Engineer: The binder covers a patch of helices, strands and loops on a bacterial RNA-binding protein, including its C-terminal tail.

The target is: MVELEKVLLNLVTPMVEEANSLDVRQMPSLNENEIILYVYAKSEDVARLIGRQGSMASALRQMMSIASRIEDKKITIKFETLTL

The starting antibody Fv is: VH: QVQLVQSGAEVKKPGSSVKVSCKASGYTFTDSAVHWVRQAPGQGLEWIGYIIPGEDFTEYNQNFKDKATITADESTNTAYMELSSLRSEDTAFYFCARSEKDDIYWGQGTTVTVSS VL: DIQLTQSPSSLSASVGDRVTMSCKSSQSLLLYTYSENVVAWYQQKPGKAPKLLIYWGDTLQSGVPSRFSGSGSGTDFTLTISSLQPEDIATYYCHQGMGQATFGGGTKLEIK

Folding the sequences together gives this model.
């Protein structure tokens, strides 16, 4: 749990301009088959982290699945801008 | 500077749909989220979702996943929100908004009225 | 989902009064990395779009009068107006961005 947050934080930190506004937290899910990780960043950095057609976001999700070796659970990464 | 100009008021019948536009200017449209927020008469604010136009990426409030569809057209710098299967409780003021640095820029709002 | 409960729902005060209003969250809004709370306060005047006053719980937005301040941490947050002015007639909303973004129900402020 805590390690997943840290792993994702380490993956995204070099991709952002405003690292002091960046954080990652696992949030509760009603679906026991799902792990939800929220990435908080400023809007411009969120766009950078998602990439064209979500290509970067998809790559991040795949890396998290491999690195965590979580079986039978879907990893969902959500991006939130800090002020809206 | 940054402006978000929304389409005009709409009066619709239950069961129909509506598409509200939000034309952006004064910034690079593709680089940040355009959010949609609604406010029913005499009620508080509800976040609907956002789109990252250049990434064609959307996130929705769980309560609006089957109600709203958010899209963007990069060629016209315009975000859209379509509401389907309208009901009277969808009567509200609808805002688009864009987060920029440490501020938020709002559209002027669009009234959608759903009545028999 | 993270619920925000604002109180009171309405408030009446005189010009010059110190005004406080509360926002309580069902879950902690404190981020680990920088000890920042993902809480914003918005002012909305009738017929207008909301205006951002406070972000990160206690950071005053540029151009907002210094009589406005935010405080609190974790689950309990307060917006304070140190000396109420006539132009402060508005409804005030708290907002959280920790999970799926939500707004509180608002506090309607009126001048006696």
């Amino acid at each position: 749990m805590v390690e997943l947050e840290k792993v994702l934080l380490n993956l995204v930190t070099p991709m952002v301009e405003e690292a002091n506004s960046l954080d990652v937290r696992q949030m509760p899910s009603l679906n026991e088959n799902e792990i939800i990780l929220y990435v908080y960043a400023k809007s411009e950095d969120v766009a950078r982290l998602i990439g064209r057609q979500g290509s970067m976001a998809s790559a991040l999700r795949q890396m998290m699945s491999i690195a965590s070796r979580i079986e039978d659970k879907k990893i969902t990464i959500k991006f939130e801008t800090l002020t809206l | 500077q940054v402006q978000l100009v929304q389409s005009g008021a709409e009066v619709k019948k239950p069961g129909s749909s509506v598409k509200v536009s939000c034309k952006a200017s004064g910034y690079t449209f593709t680089d940040s989220a355009v959010h949609w927020v609604r406010q029913a008469p005499g009620q508080g604010l509800e976040w609907i979702g956002y789109i990252i136009p250049g990434e064609d990426f959307t996130e929705y409030n769980q309560n609006f996943k089957d109600k709203a569809t958010i899209t963007a057209d990069e060629s016209t710098n315009t975000a859209y929100m379509e509401l389907s299967s309208l009901r009277s409780e969808d009567t509200a003021f609808y805002f688009c908004a864009r987060s920029e640095k440490d501020d938020i820029y709002w559209g002027q709002g669009t009234t959608v009225t759903v009545s028999s | 989902d993270i619920q925000l409960t604002q109180s009171p729902s309405s408030l009446s005060a005189s010009v010059g009064d110190r005004v406080t209003m509360s926002c309580k969250s069902s879950q902690s809004l404190l981020l680990y990395t920088y000890s920042e709370n993902v809480v914003a306060w918005y002012q909305q005047k009738p017929g207008k779009a909301p205006k951002l006053l406070i972000y990160w719980g206690d950071t005053l937005q540029s151009g907002v009068p210094s009589r406005f301040s935010g405080s609190g941490s974790g689950t309990d947050f307060t917006l304070t107006i140190s000396s109420l002015q006539p132009e402060d007639i508005a409804t005030y909303y708290c907002h959280q961005g920790m999970g799926q973004a939500t707004f509180g129900g608002g506090t309607k402020l009126e001048i006696k």

How do they meet?

Analyst: All structures and outcomes here are computed, not measured. Binder residues carry HC or LC for heavy or light chain, unprefixed residues are the target's, and numbering is sequential along each chain. CDR-H2 lies against A47 to Q53, CDR-L1 covers A19 to R25, and both chains meet the tail, T81 to L84.

Engineer: What does HC H35A do?

Analyst: It underperforms the start in silico. This CDR-H1 histidine hydrogen-bonds to T81 and rests against L84. Alanine is probably too short for either role, and the variant cannot be placed reliably.

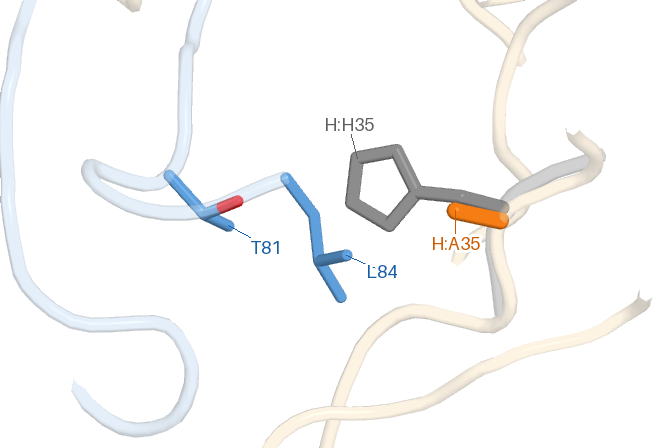
HC H35A, with the old side chain gray, the new one orange, and target T81 and L84 blue. These views use one predicted model apiece and draw its polar contacts as dashes; some don't hold up in repeat predictions, and the text doesn't count them.

Engineer: And HC D31K together with LC Q27I?

Analyst: Predicted binding is improved, and both carry forward. In CDR-H1, aspartate only grazes E44, whereas lysine packs against it, plausibly a better charge match. The CDR-L1 position stays marginal, near M27. Elsewhere, hydrogen bonds from HC D56 and HC E100 appear, while those from HC A33 and HC H35 disappear. Neither mutation can take sole credit.

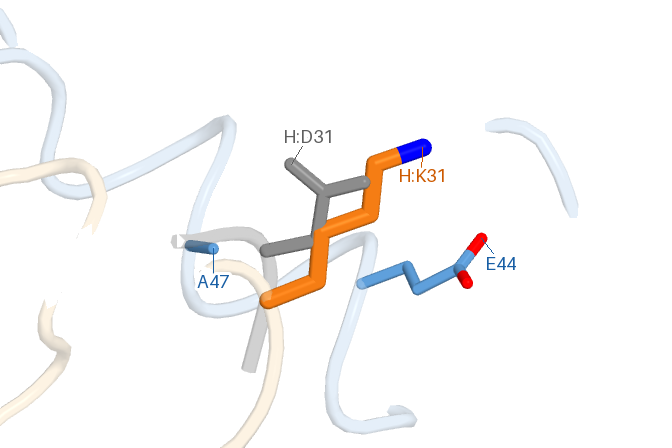
HC D31K beside target E44 and A47.

Engineer: How about HC D56S?

Analyst: It is predicted to be damaging. The CDR-H2 aspartate hydrogen-bonds to Q53, while serine finds no lasting partner. Neighbouring contacts with A47, R52 and G54 also go, suggesting that aspartate helps seat the loop.

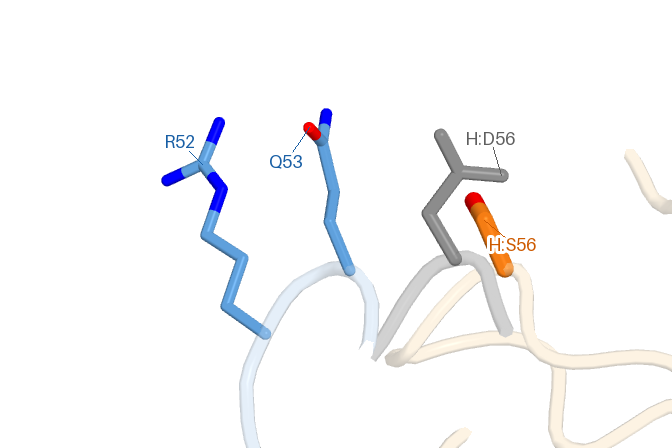
HC D56S with target R52 and Q53.

Engineer: What happens with HC S32R?

Analyst: Predicted binding is reduced. Serine in CDR-H1 hardly reaches S43, and arginine adds a salt bridge to E44. However, the HC E59 bridge to K78 and hydrogen bonds to Q53 and Y38 vanish, which may outweigh the gain.

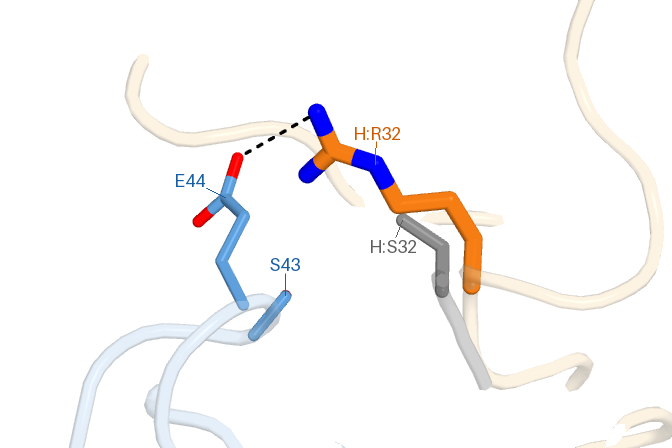
HC S32R near target S43 and E44.

Engineer: And HC S99H, in CDR-H3?

Analyst: This variant underperforms in silico. Serine hydrogen-bonds to T81 and T83, and through its backbone to S43. With histidine, no dependable arrangement emerges, perhaps because the ring crowds the tail.

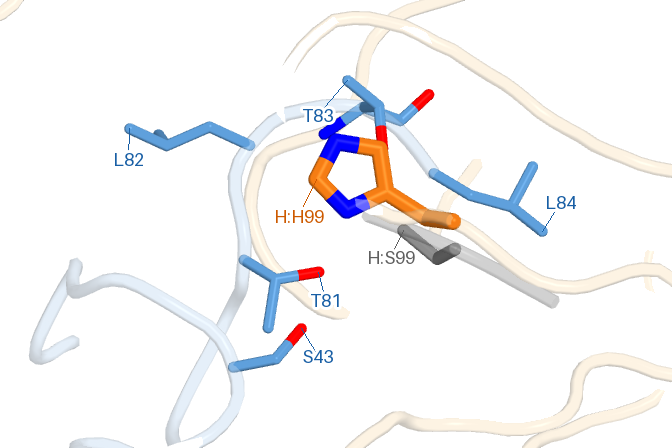
HC S99H overlaid on the earlier design's pose, with target S43 and T81 to L84.

Engineer: What about HC K101H, in the same loop?

Analyst: It outperforms the best design so far in silico and is kept. Lysine contacts only K42, while histidine also reaches S21 and L82. A mostly neutral ring probably offers broader packing and less repulsion beside K42.

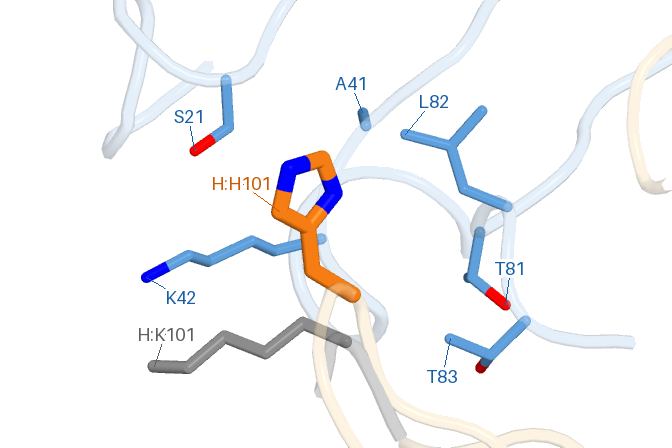
HC K101H among target S21, K42 and L82.

Engineer: How does HC F57V with HC H101A fare?

Analyst: The pair is predicted to be damaging. In CDR-H2, phenylalanine lies against I50 and G54, whereas valine meets A47. In CDR-H3, alanine retains L82 but gives up S21 and K42. Losing either ring could be responsible.

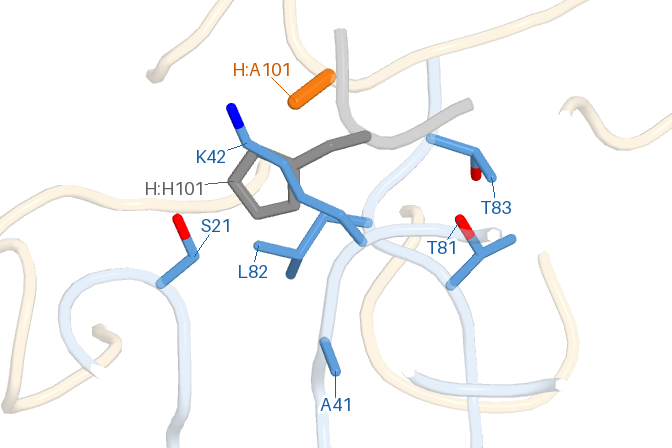
HC H101A with target S21, K42 and L82.

Engineer: And HC E100Q?

Analyst: Predicted binding is reduced. Glutamine preserves this CDR-H3 residue's backbone hydrogen bond to T83 but loses the bond to S43. The charged carboxylate may be the better acceptor there.

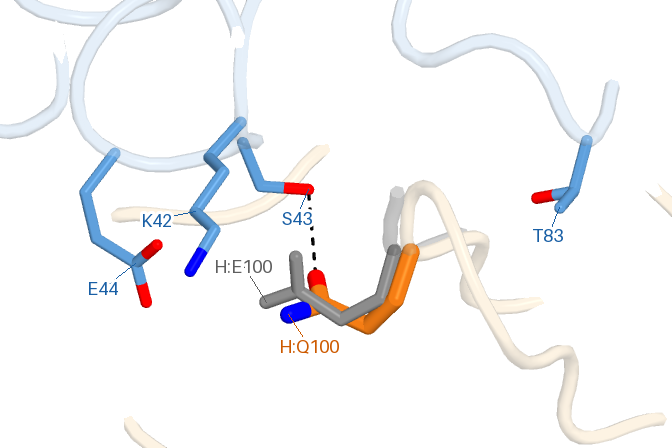
HC E100Q near target S43, E44 and T83.

Engineer: What of HC E100L plus LC Y34H?

Analyst: That variant underperforms by a wide margin in silico. Leucine loses the bonds to S43 and T83 and merely brushes E44. In CDR-L1, tyrosine hydrogen-bonds to the backbones of N20, S21 and L22, while histidine keeps only the L22 bond. Two polar networks thin out together, so their costs cannot be separated.

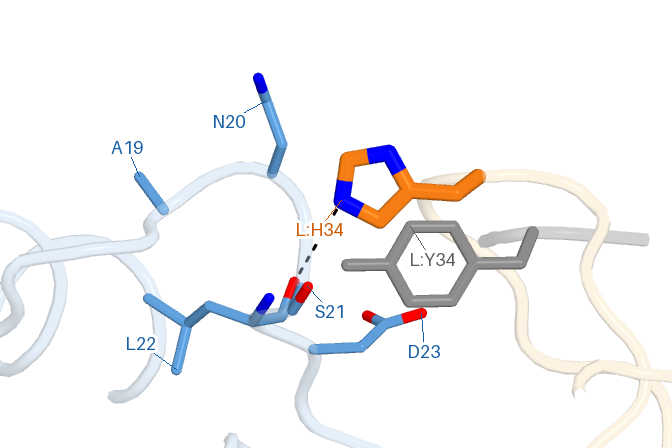
LC Y34H alongside target A19 to D23.

Engineer: What does HC S99D give?

Analyst: It is predicted to be damaging. Aspartate gains a salt bridge to K42 but gives up serine's hydrogen bonds to S43, T81 and T83, and the binder shifts. The charge pair apparently cannot make up for the disturbed fit.

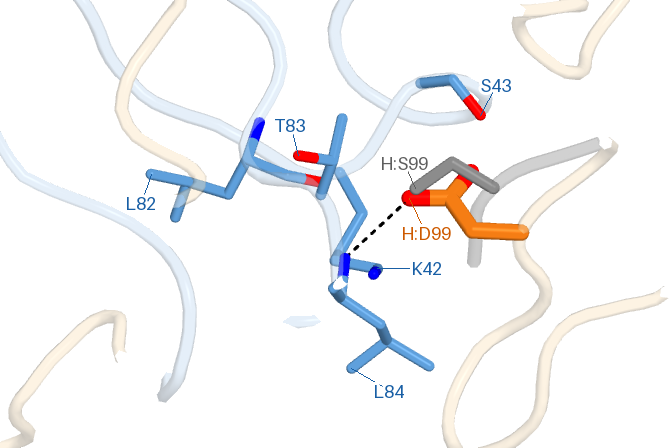
HC S99D with target K42, T83 and L84, the old binder overlaid on the new pose.

Engineer: And HC S99T?

Analyst: Predicted binding is sharply reduced. Threonine touches L84 but makes none of serine's hydrogen bonds, despite having a hydroxyl. Its extra methyl may prevent that hydroxyl from lining up in a tight space.

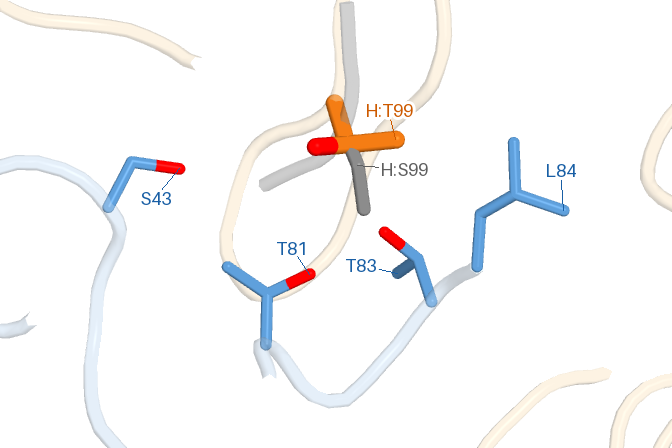
HC S99T beside target S43, T81, T83 and L84.

Engineer: How about HC E55V with LC M98L?

Analyst: Together they underperform in silico. Valine in CDR-H2 keeps A47 but loses glutamate's contacts with G51, R52 and Q53. Leucine in CDR-L3 leans on Y40, dropping methionine's backbone bond to it and the packing against R25 and M27. The binder also moves, and either mutation could be the cause.

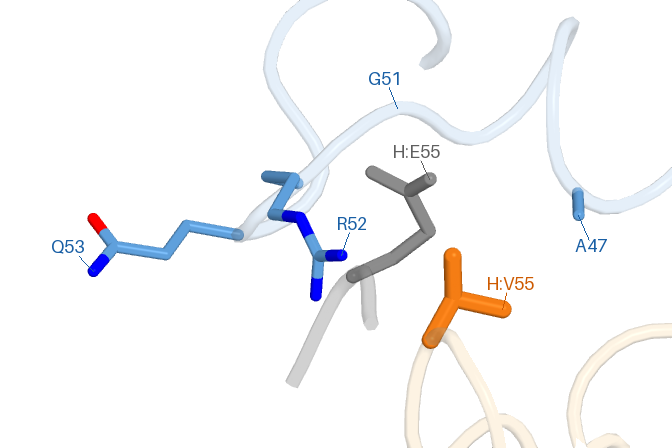
HC E55V with target A47, G51, R52 and Q53.

Engineer: What happens with HC D103Y?

Analyst: The mutation is predicted to be damaging. This CDR-H3 aspartate bonds to T83 through its backbone, whereas tyrosine only skims L84. HC H35 and HC V37 lose L84 too, so the ring may unseat the tail.

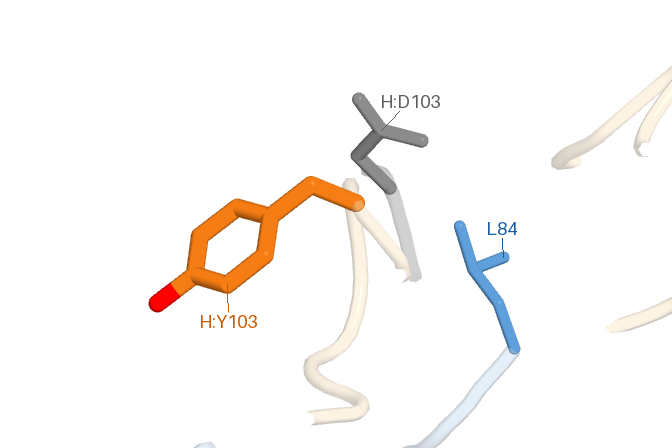
HC D103Y near target L84, the old binder overlaid on the new pose.

Engineer: And LC T33L?

Analyst: It is predicted to be advantageous and joins the best design so far. Both residues lie against D23 from CDR-L1, but a backbone hydrogen bond replaces threonine's side-chain one, so the hydroxyl seems dispensable. HC E100 also gains packing with S43, and HC H101 a backbone bond to T81, which may contribute.

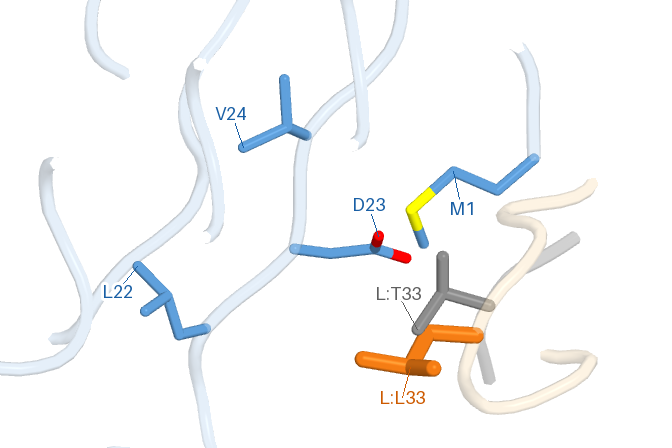
LC T33L beside target L22, D23 and V24.

Engineer: What about LC M98F?

Analyst: Predicted binding is reduced. Phenylalanine keeps methionine's contacts with R25, M27 and Y40, so these do not explain the result. Farther away, HC E100 loses its packing against S43.

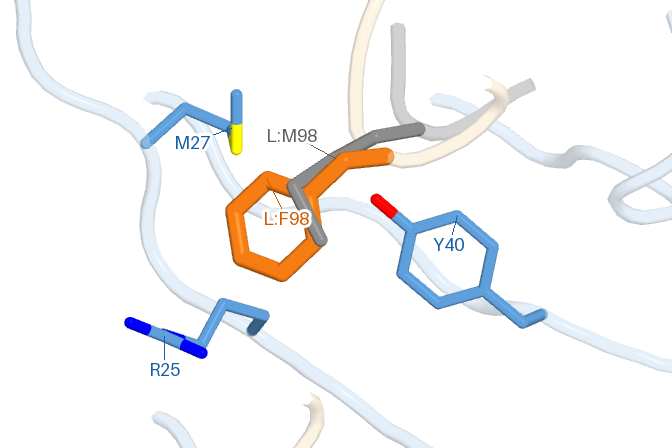
LC M98F with target R25, M27 and Y40.

Engineer: How does LC G99S fare?

Analyst: It underperforms in silico. Glycine in CDR-L3 scarcely meets Y38 and E80, while serine contacts M27 and hydrogen-bonds to Y38. HC E100 again loses packing with S43, but with several gains elsewhere, the contacts offer no clear explanation.

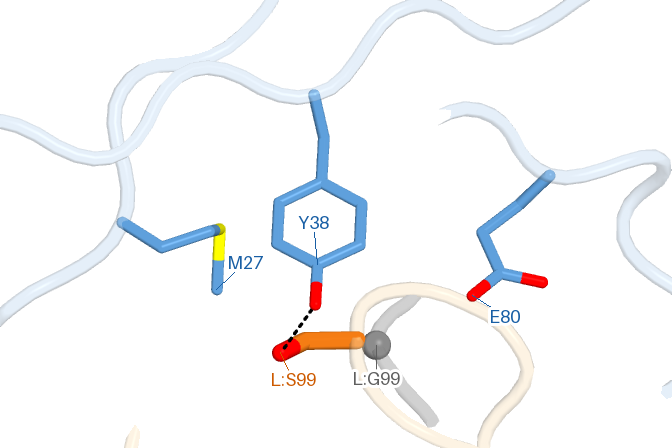
LC G99S near target M27, Y38 and E80.

Engineer: And HC S99Q?

Analyst: It is predicted to be severely damaging. Serine bonds to T81 and sits against L84, whereas the glutamine variant has no trustworthy placement. Limited room would fit this result, as it does those for histidine, aspartate and threonine.

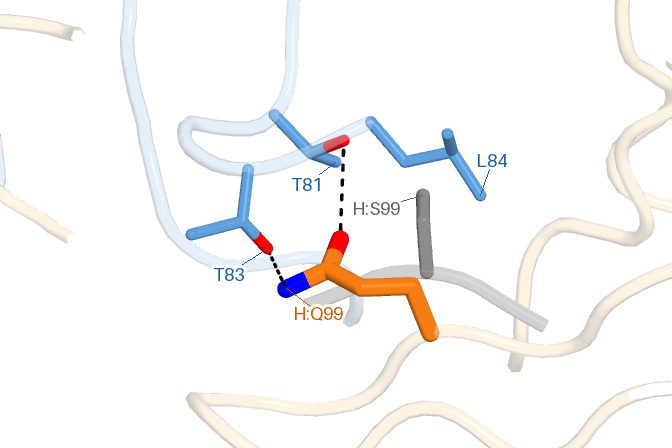
HC S99Q with target T81, T83 and L84.

Engineer: Which design comes out best overall?

Analyst: The one carrying HC D31K, HC K101H, LC Q27I and LC T33L. It far outperforms the start in silico, with moderate confidence in the predicted interface.

Its sequence is: VH: QVQLVQSGAEVKKPGSSVKVSCKASGYTFTKSAVHWVRQAPGQGLEWIGYIIPGEDFTEYNQNFKDKATITADESTNTAYMELSSLRSEDTAFYFCARSEHDDIYWGQGTTVTVSS VL: DIQLTQSPSSLSASVGDRVTMSCKSSISLLLYLYSENVVAWYQQKPGKAPKLLIYWGDTLQSGVPSRFSGSGSGTDFTLTISSLQPEDIATYYCHQGMGQATFGGGTKLEIK

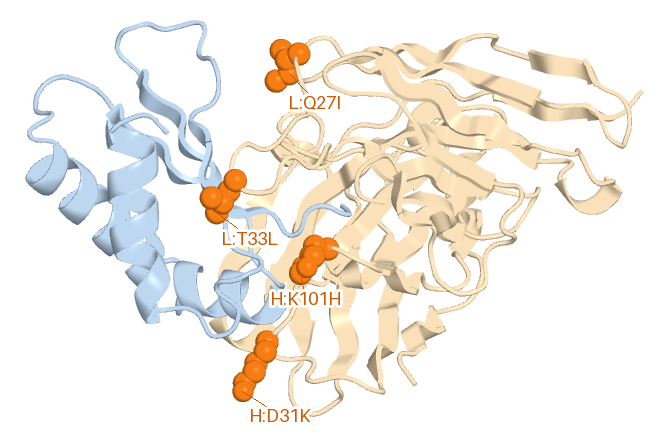
The final complex, with the target pale blue, the binder pale orange, and side chains that differ from the start as orange spheres.

Engineer: So what does this target want from a binder?

Analyst: The predictions favor a snug pocket between the chains for L84, lined with aromatic and aliphatic residues including HC H35, HC V37, HC W47 and LC F103. Beside it they favor a small serine at HC 99, a glutamate at HC 100 bonding to S43, a histidine at HC 101 spanning K42 and L82, and an aspartate at HC 103.

On the flanks, the favored design sets acidic HC E55 and HC D56 against R52 and Q53, aromatic HC F57 against I50, LC Y34 along the N20 loop, leucine at LC 33 against D23, and flexible LC M98 over R25 and M27. HC K31 faces acidic E44, though it is tested only in a paired mutation, as are HC E55, HC F57 and LC Y34.

The predictions argue against enlarging HC S99, trimming the tail pocket, or adding a salt bridge at the expense of existing hydrogen bonds.